# Mutations in a minibinder against a Phyllobacterium precorrin enzyme

Target sequence: MTSRGYALGLGCERGCAPEEVSALARKVLEQAGIAAKDLKGVYSIDQRAGEPAIVLAAHGLGLRLECFGAQLLEEQTPRLLNPSERVFALMGCHGVAEAAALVGAGPDSILLVGKTKSAHATAALAVKN

Starting binder sequence: SRERAAQARVMLDALENFARIIIRKAEEVIRTGSEEDRRELRIYLEMFVADVKYYRRHFLGEN

In silico complex, binder last:
């Protein structure tokens, strides 16, 4: 019986196709060897709380999207594998997918899969340590 | 059509959640009077409108 200790973080450009985000999410899960049922949740940033691509990707995994403010995500910056000044300028935190995964997994979490990119989206996976 | 109804519920729940986030930002603007907070609120509102437009298209079977 696997506990739900894994958190999937997602980010995307506005208007990204839902299929792109869904495919990226499944790729990251497959890479890590975990199933959707092992996920605690799907996480992103407040600015993407209504974004169809991320909402529908979470729904396709059987989960609800939870979002965090940029300030809380920026607090995770020392723990990021792939901090980005461009993302900071655009979003107010140095990483969306990785930071959201870390917050979602909990305060002592670690990144299992660092930021993985597609054309318009990012995904990351964290696990409670 | 059961899938479409389930997706519609999820999309409406997400828009409601985003609206609550926007309300909190608006309360912050009222409290601070900050120009930066006003700009951020406008951005959130524009994103919300764009999201509603996409969901309307999706419900009407356009995509």
């Amino acid at each position: 019986m696997t506990s739900r200790g894994y958190a999937l973080g997602l980010g995307c450009e506005r208007g990204c196709a839902p299929e792109e985000v869904s495919a990226l999410a499944r790729k990251v899960l497959e890479q890590a060897g975990i199933a959707a049922k092992d996920l605690k949740g799907v996480y992103s940033i407040d600015q993407r709380a209504g974004e169809p691509a991320i909402v529908l990707a979470a729904h396709g995994l059987g989960l609800r999207l939870e979002c965090f403010g940029a300030q809380l995500l920026e607090e995770q910056t020392p723990r990021l594998l792939n901090p980005s000044e461009r993302v900071f300028a655009l979003m107010g935190c140095h990483g969306v997918a990785e930071a959201a995964a870390l917050v979602g997994a909990g305060p002592d979490s670690i990144l299992l899969v660092g930021k993985t990119k597609s054309a318009h989206a990012t995904a990351a996976l964290a696990v409670k340590n | 059509s059961r899938e479409r109804a389930a997706q519609a519920r999820v999309m409406l729940d997400a828009l409601e959640n985003f609206a609550r986030i926007i309300i909190r930002k608006a309360e912050e603007v009222i409290r601070t009077g900050s120009e930066e907070d006003r700009r951020e609120l406008r951005i959130y509102l524009e994103m919300f409108v764009a999201d509603v437009k996409y969901y309307r298209r999706h419900f009407l079977g356009e995509n």

The target was cobalt-precorrin 5A hydrolase/precorrin-3B C17-methyltransferase from Phyllobacterium, possibly a single domain of it. Its site joined a largely nonpolar helical face (Pro52, Val55, Leu56, His59) to more polar loops (Arg14 and Asp46 through Glu51).

The 63-residue binder met this site with two helices. On the first, Gln7, Val10, Met11 and Ala14 lay along the target's helix, while Phe18 and Ile21 reached a loop. On the second, Tyr44, Met47 and Asp51 faced the loops, and Tyr54 and Tyr55 rested on target Pro52. All structures and binding outcomes here were computed rather than measured, and may be mistaken.

## F18S

Predicted affinity for the target improved after F18S. On the binder's first helix, Phe18 had rested against target Ala49 and Gly50, whereas serine hydrogen-bonded to the Gly50 backbone. Binder Tyr44 also gained a hydrogen bond to target Gln47. A small hydroxyl side chain probably suited this exposed loop backbone better than a ring did. The mutation was carried forward.

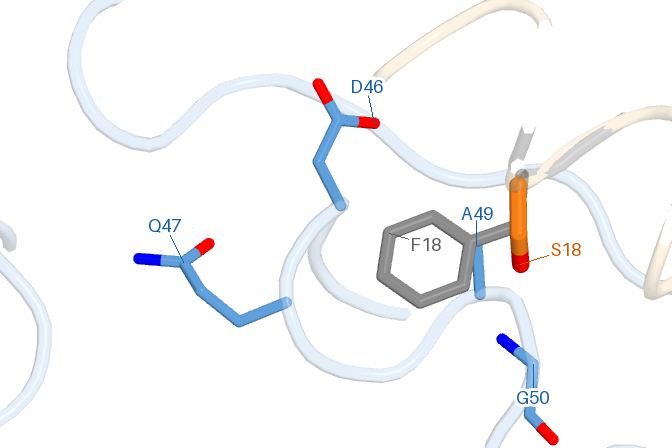
F18S beside target Ala49 and Gly50, with the old side chain gray, the new one orange and target residues blue. Throughout, dashed lines are the polar contacts of just the one model drawn; the text goes by what most predictions agree on, which may be fewer bonds.

## V10W

In the V10W mutant, modelled recognition of the target was far poorer than in the running best. Binder Val10 had touched target His59. Tryptophan kept that contact, hydrogen-bonded to the histidine and reached target Gly62 and Leu63. These added contacts did not explain the loss, though the bulky ring may have been hard to accommodate.

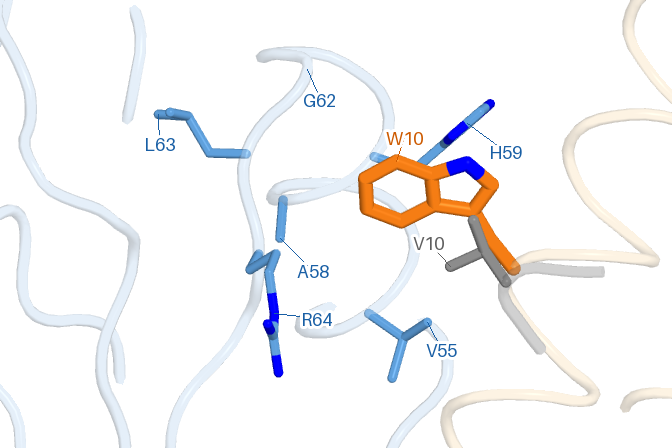
V10W with target His59, Gly62 and Leu63.

## S18T and M47Q

S18T and M47Q, placed together in the running best, seemed strongly unfavorable to predicted binding. Binder Thr18 kept the hydrogen bond to target Gly50. On the second helix, Met47 had lain against target Arg14 and Gln47, its backbone bonded to Arg14; glutamine still touched the arginine but bonded to target Glu51 instead. Binder Asp51 lost its salt bridge to Arg14, and binder Tyr55 left target Gly50 and Pro52. Neither mutation could be blamed alone.

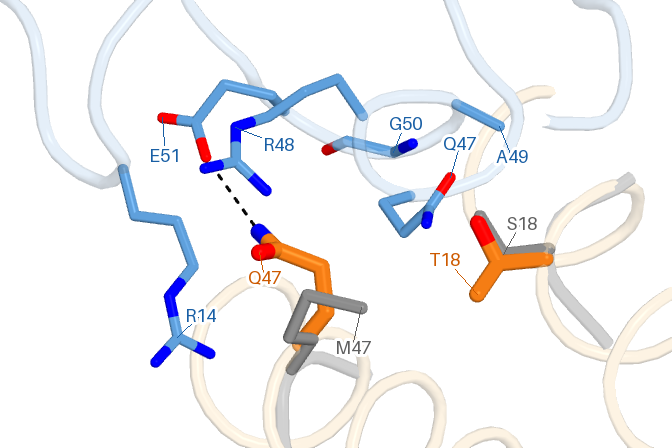
S18T and M47Q with target Arg14, Gln47, Gly50 and Glu51.

## D51N

Relative to the running best, D51N was predicted to bind far worse. Binder Asp51 had formed a salt bridge with target Arg14 despite the nearby negative charge of target Glu51. Asparagine bonded to the target's Gly50 backbone and touched Pro52, but the bridge disappeared, as did the backbone bond from binder Met47 to Arg14. Attraction to the arginine apparently outweighed repulsion from the glutamate.

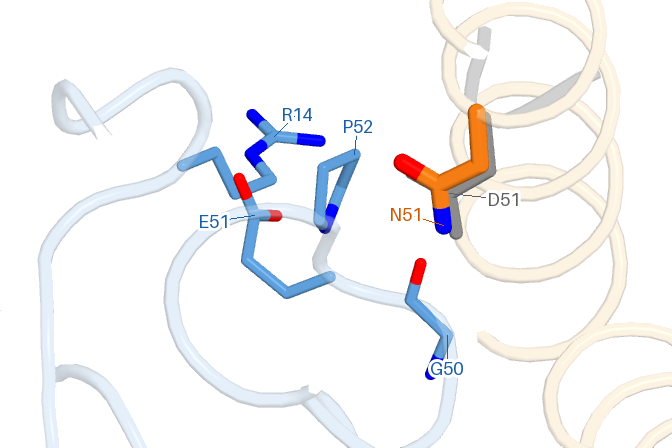
D51N among target Arg14, Gly50, Glu51 and Pro52.

## M47D

M47D amounted to a large predicted setback. Binder Met47 had covered target Arg14 and Gln47, but the mutant could not be placed reliably, leaving no new contacts to interpret. Another carboxylate near binder Asp51 and target Glu51 may have concentrated too much negative charge.

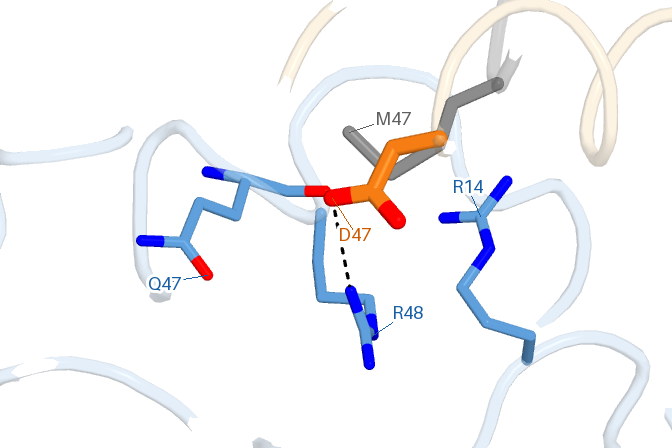
M47D with target Arg14, Gln47 and Arg48.

## A50E and Y54W

The binder carrying A50E and Y54W far outperformed the running best in computed binding. On its second helix, Tyr54 had touched only target Pro52, while tryptophan spanned Pro52 and Leu56. Binder position 50 merely grazed target Arg14 as either residue, and binder Tyr55 lost its contacts with target Gly50 and Pro52. Wider cover of the nonpolar patch was the likelier cause, although neither mutation was tested alone. Both were carried forward.

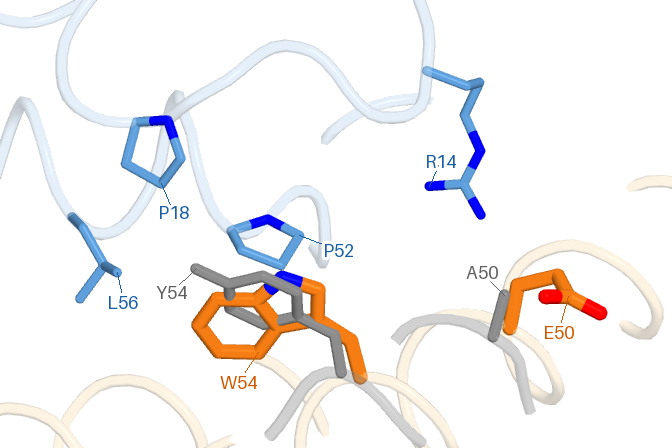
A50E and Y54W with target Arg14, Pro18, Pro52 and Leu56.

## M11W and N17Y

Predicted affinity fell sharply after M11W and N17Y, and the mutant had no dependable placement. In the running best, binder Met11 nestled among target Pro52, Val55 and Leu56, while binder Asn17 hardly reached target Ala49. A rigid indole may not have fitted where flexible methionine did, but the tyrosine could also have contributed.

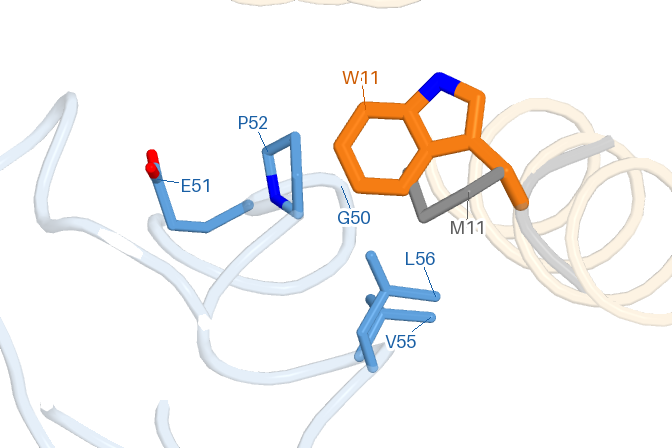
M11W laid onto the earlier design's pose, with target Pro52, Val55 and Leu56.

## Q7E

In the Q7E mutant, predicted recognition was much poorer than in the running best. Binder residue 7 lay against target Leu56 either way, but binder Glu3 lost the hydrogen bond to target His59 that it made in the running best. A negative charge may have been unwelcome beside a leucine and one helical turn from another glutamate.

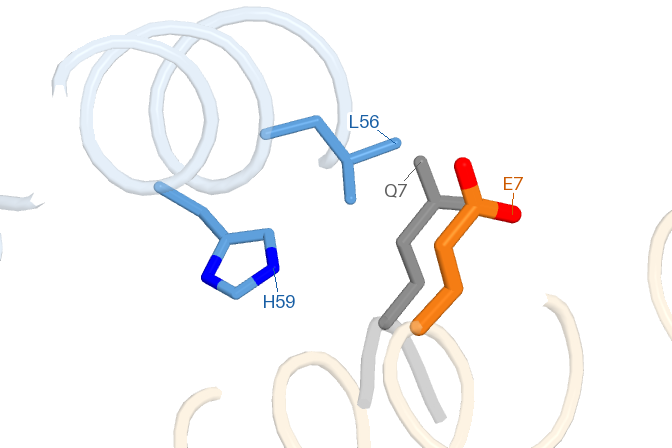
Q7E beside target Leu56 and His59.

## E3L

E3L appeared highly unfavorable to binding when modelled in the running best. Near the start of the binder's first helix, leucine could not replace the hydrogen bond from Glu3 to target His59 and found no lasting partner. Binder Gln7 left target Leu56, and binder Met11 left target Pro52 and Val55. New contacts from binder Trp54 and Tyr55 apparently did not offset this loosening of the first helix.

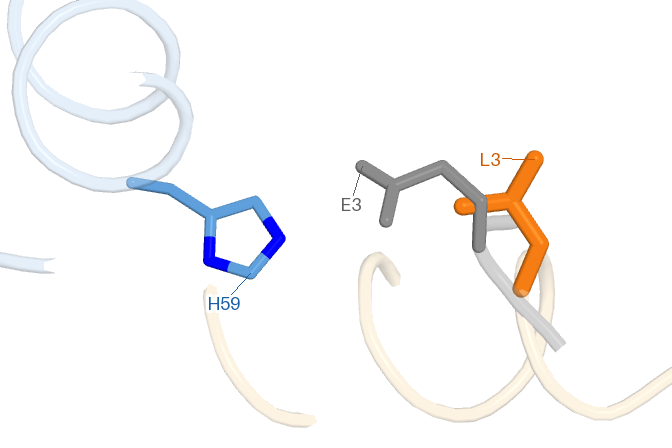
E3L with target His59.

## N17F and D51R

Compared with the running best, the mutant with N17F and D51R was expected to bind much worse, and its position on the target was uncertain. Binder Asn17 had only skimmed target Ala49, whereas binder Asp51 had paired with target Arg14. Setting arginine against arginine was a plausible cause, though the phenylalanine's share was unknown.

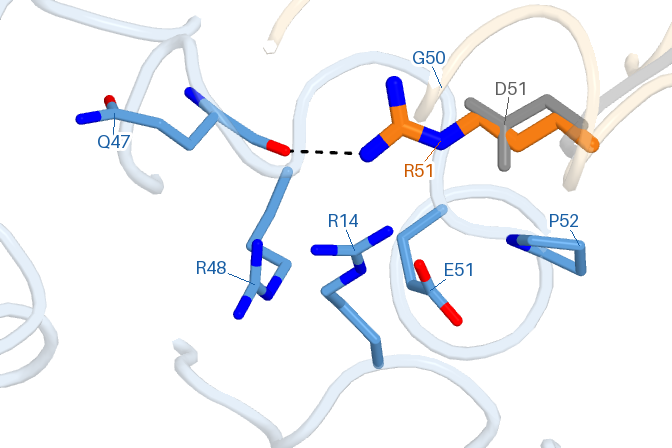
D51R with target Arg14, Gly50 and Glu51.

## M47N

M47N came out as a roughly neutral change in predicted binding. Like binder Met47, asparagine lay against target Arg14, and it hydrogen-bonded to both that residue and the backbone of target Gln47. Binder Ile43 gained contact with Gln47 as binder Tyr44 lost its bond there. Polar contacts seemed to substitute for methionine's packing, and the running best kept Met47.

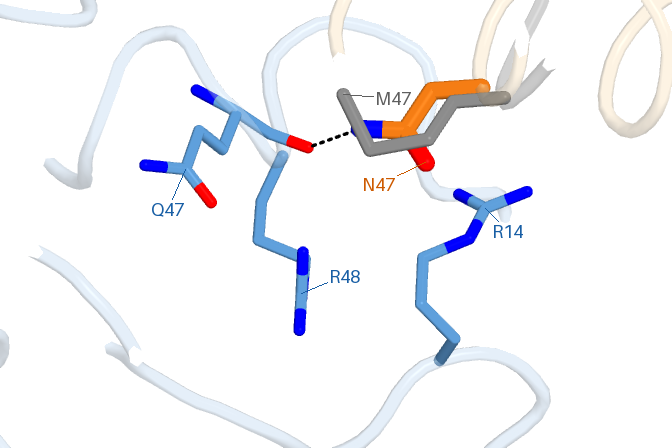
M47N with target Arg14, Gln47 and Arg48.

## M47K

The binder carrying M47K fell far short of the running best in predicted binding. Lysine still touched target Arg14 but gave up methionine's other contacts and paired with target Glu51, while binder Asp51 lost its bridge to Arg14. Glutamine had behaved similarly, suggesting that reaching for Glu51 from here disturbed the arrangement around the arginine.

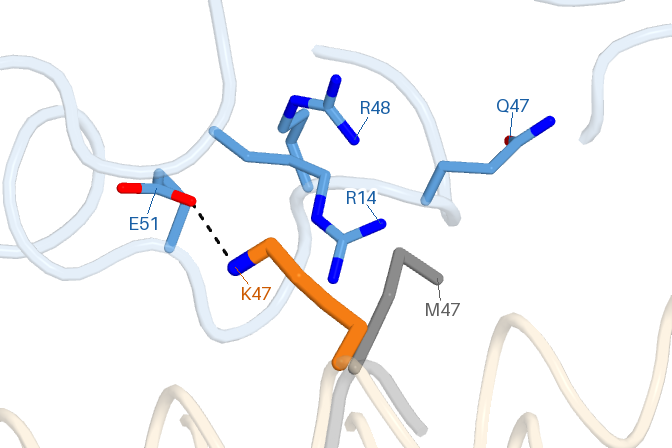
M47K with target Arg14, Gln47 and Glu51.

## Y44L and M47S

Computed affinity was about unchanged after Y44L and M47S, and neither was kept. Leucine preserved binder Tyr44's packing against target Asp46 and Gln47, without the hydrogen bond. Serine scarcely reached the target, and binder Asp51 lost its bridge to target Arg14, so that loss was not always costly. A new contact between binder Ile43 and target Gln47 may have compensated, although binder Glu40 also came near the like-charged Asp46.

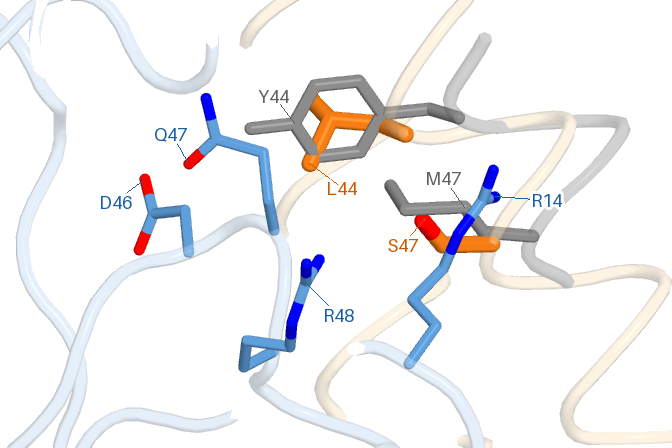
Y44L and M47S with target Arg14, Asp46 and Gln47.

## E3K and A6L

With E3K and A6L, modelled recognition roughly equalled that of the running best, which was retained. Binder Lys3 lost the hydrogen bond to target His59, and binder position 6 only brushed that histidine before and after. Unless Leu6 compensated, losing this bond could not by itself explain the E3L result.

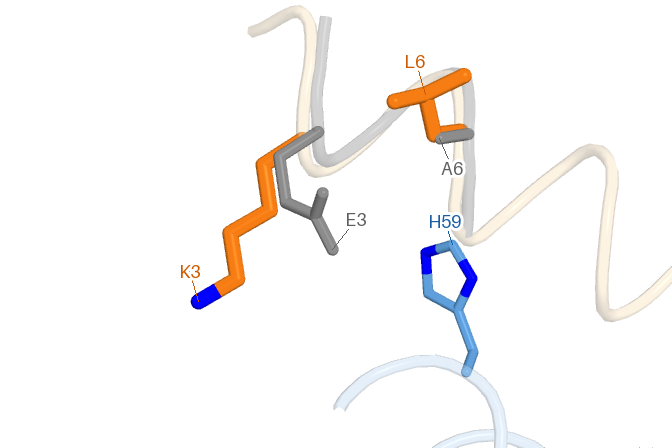
E3K and A6L with target His59.

## A14H

Placed in the running best, A14H seemed very unfavorable to predicted binding. Binder Ala14 had sat against target Val55, and no trustworthy arrangement emerged with histidine. The first helix probably passed too close to the target here to admit a ring.

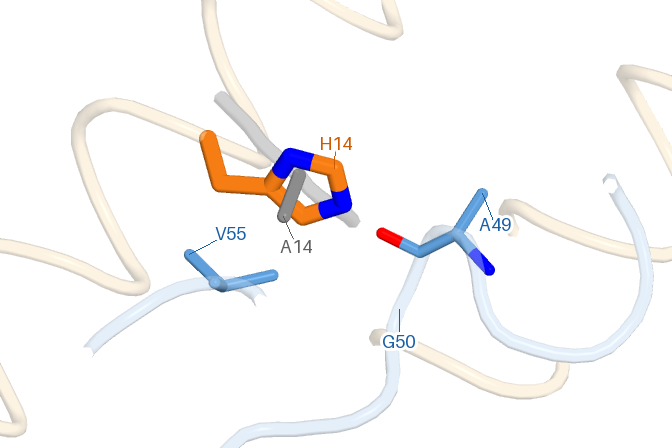
A14H with target Ala49, Gly50 and Val55.

## A14I

Relative to the running best, A14I was predicted to bind far more weakly. Isoleucine kept alanine's contact with target Val55 and added Gly50, but the binder shifted. Its Glu3, Gln7 and Met11 lost contact with target His59, Leu56 and Pro52, respectively, while its Val10 gained packing and its Glu16 paired with target Arg64. The extra bulk seemed to lever the helix out of place.

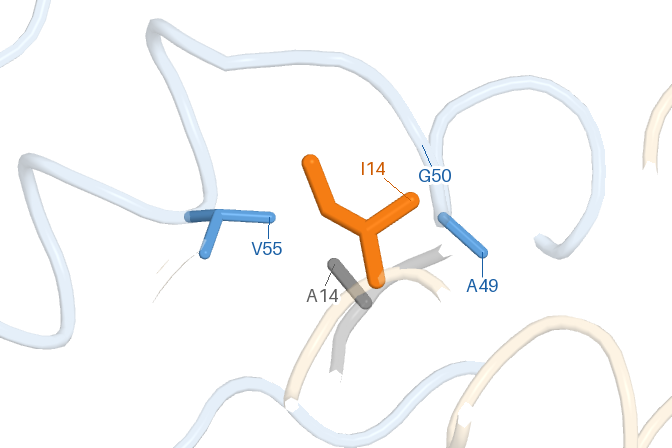
A14I with target Ala49, Gly50 and Val55.

## Y44L and W54F

Together, Y44L and W54F were a major predicted setback. Binder Leu44 again met target Asp46 and Gln47 without a hydrogen bond, and binder Phe54 held target Pro52 but no longer reached Leu56. Binder Glu3 and Met47 also lost contacts. Because Y44L had been tolerated alongside M47S, the smaller ring at position 54 was the likelier cause, though it was not isolated.

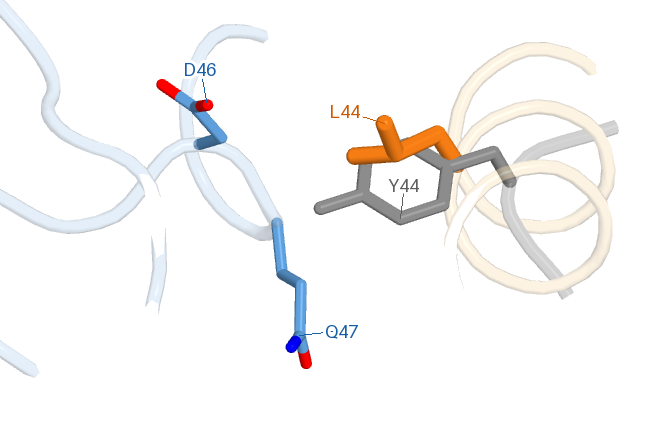
Y44L beside target Asp46 and Gln47.

## Y44K

The binder carrying Y44K greatly underperformed the running best in modelled binding. Its Tyr44 had lain across target Asp46 and Gln47, bonding to the latter, whereas lysine hardly met either despite a charge complementary to the aspartate. Binder Glu3 also lost its bond to target His59. Position 44 appeared to need packing surface more than charge.

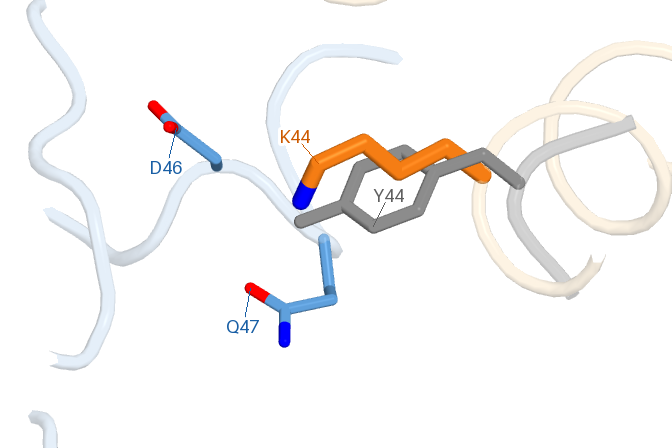
Y44K beside target Asp46 and Gln47.

## I21L

Predicted affinity dropped steeply after I21L. Binder Ile21 had leaned on target Asp46, and the mutant could not be positioned with confidence. Since leucine differs only in its branching, shape may have mattered, but there were no new contacts to explain so large an effect.

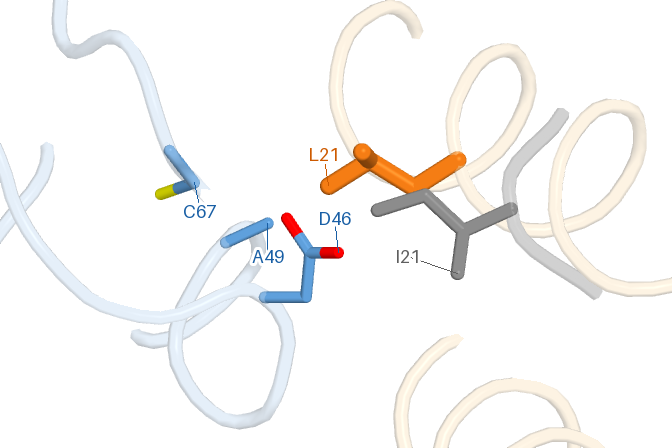
I21L with target Asp46, Ala49 and Cys67.

## The binder with F18S, A50E and Y54W

Best sequence overall: SRERAAQARVMLDALENSARIIIRKAEEVIRTGSEEDRRELRIYLEMFVEDVKWYRRHFLGEN

This design carried F18S, A50E and Y54W. It was predicted to bind far better than the starting binder, with a confidently modelled interface.

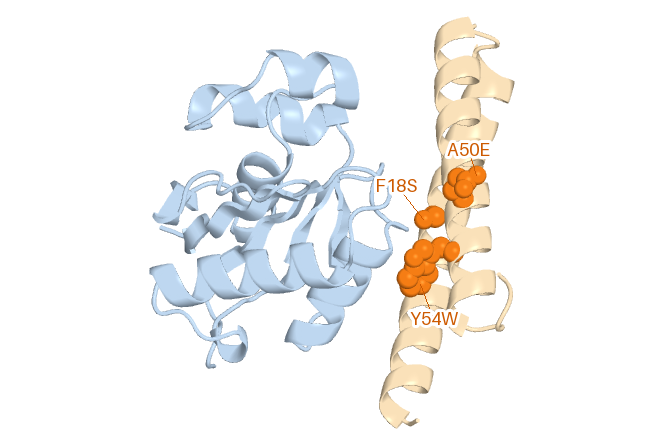
The whole final complex, with the target pale blue, the binder pale orange and the side chains that differ from the start as orange spheres.

## What the predictions favored

Against the target's helix, the predictions favored fitted nonpolar cover: binder Trp54 across target Pro52 and Leu56, flexible Met11 on the same patch, and small Ala14 against target Val55. Mutants with larger residues at binder positions 10, 11 or 14 fared much worse, even when they added contacts. Binder position 7 did better with glutamine than glutamate, and position 3 appeared to prefer a charged residue to leucine.

Against the loops, they favored a small hydrogen-bonding residue at binder position 18 for the target's Gly50 backbone, isoleucine at 21, and a packing side chain such as tyrosine at 44. Binder Asp51 was best left facing target Arg14, with methionine or asparagine at binder position 47, or serine there when paired with Leu44. The binder residues to avoid in this region were leucine at 21, lysine at 44, either charge and possibly glutamine at 47, and replacements that removed the negative charge at 51.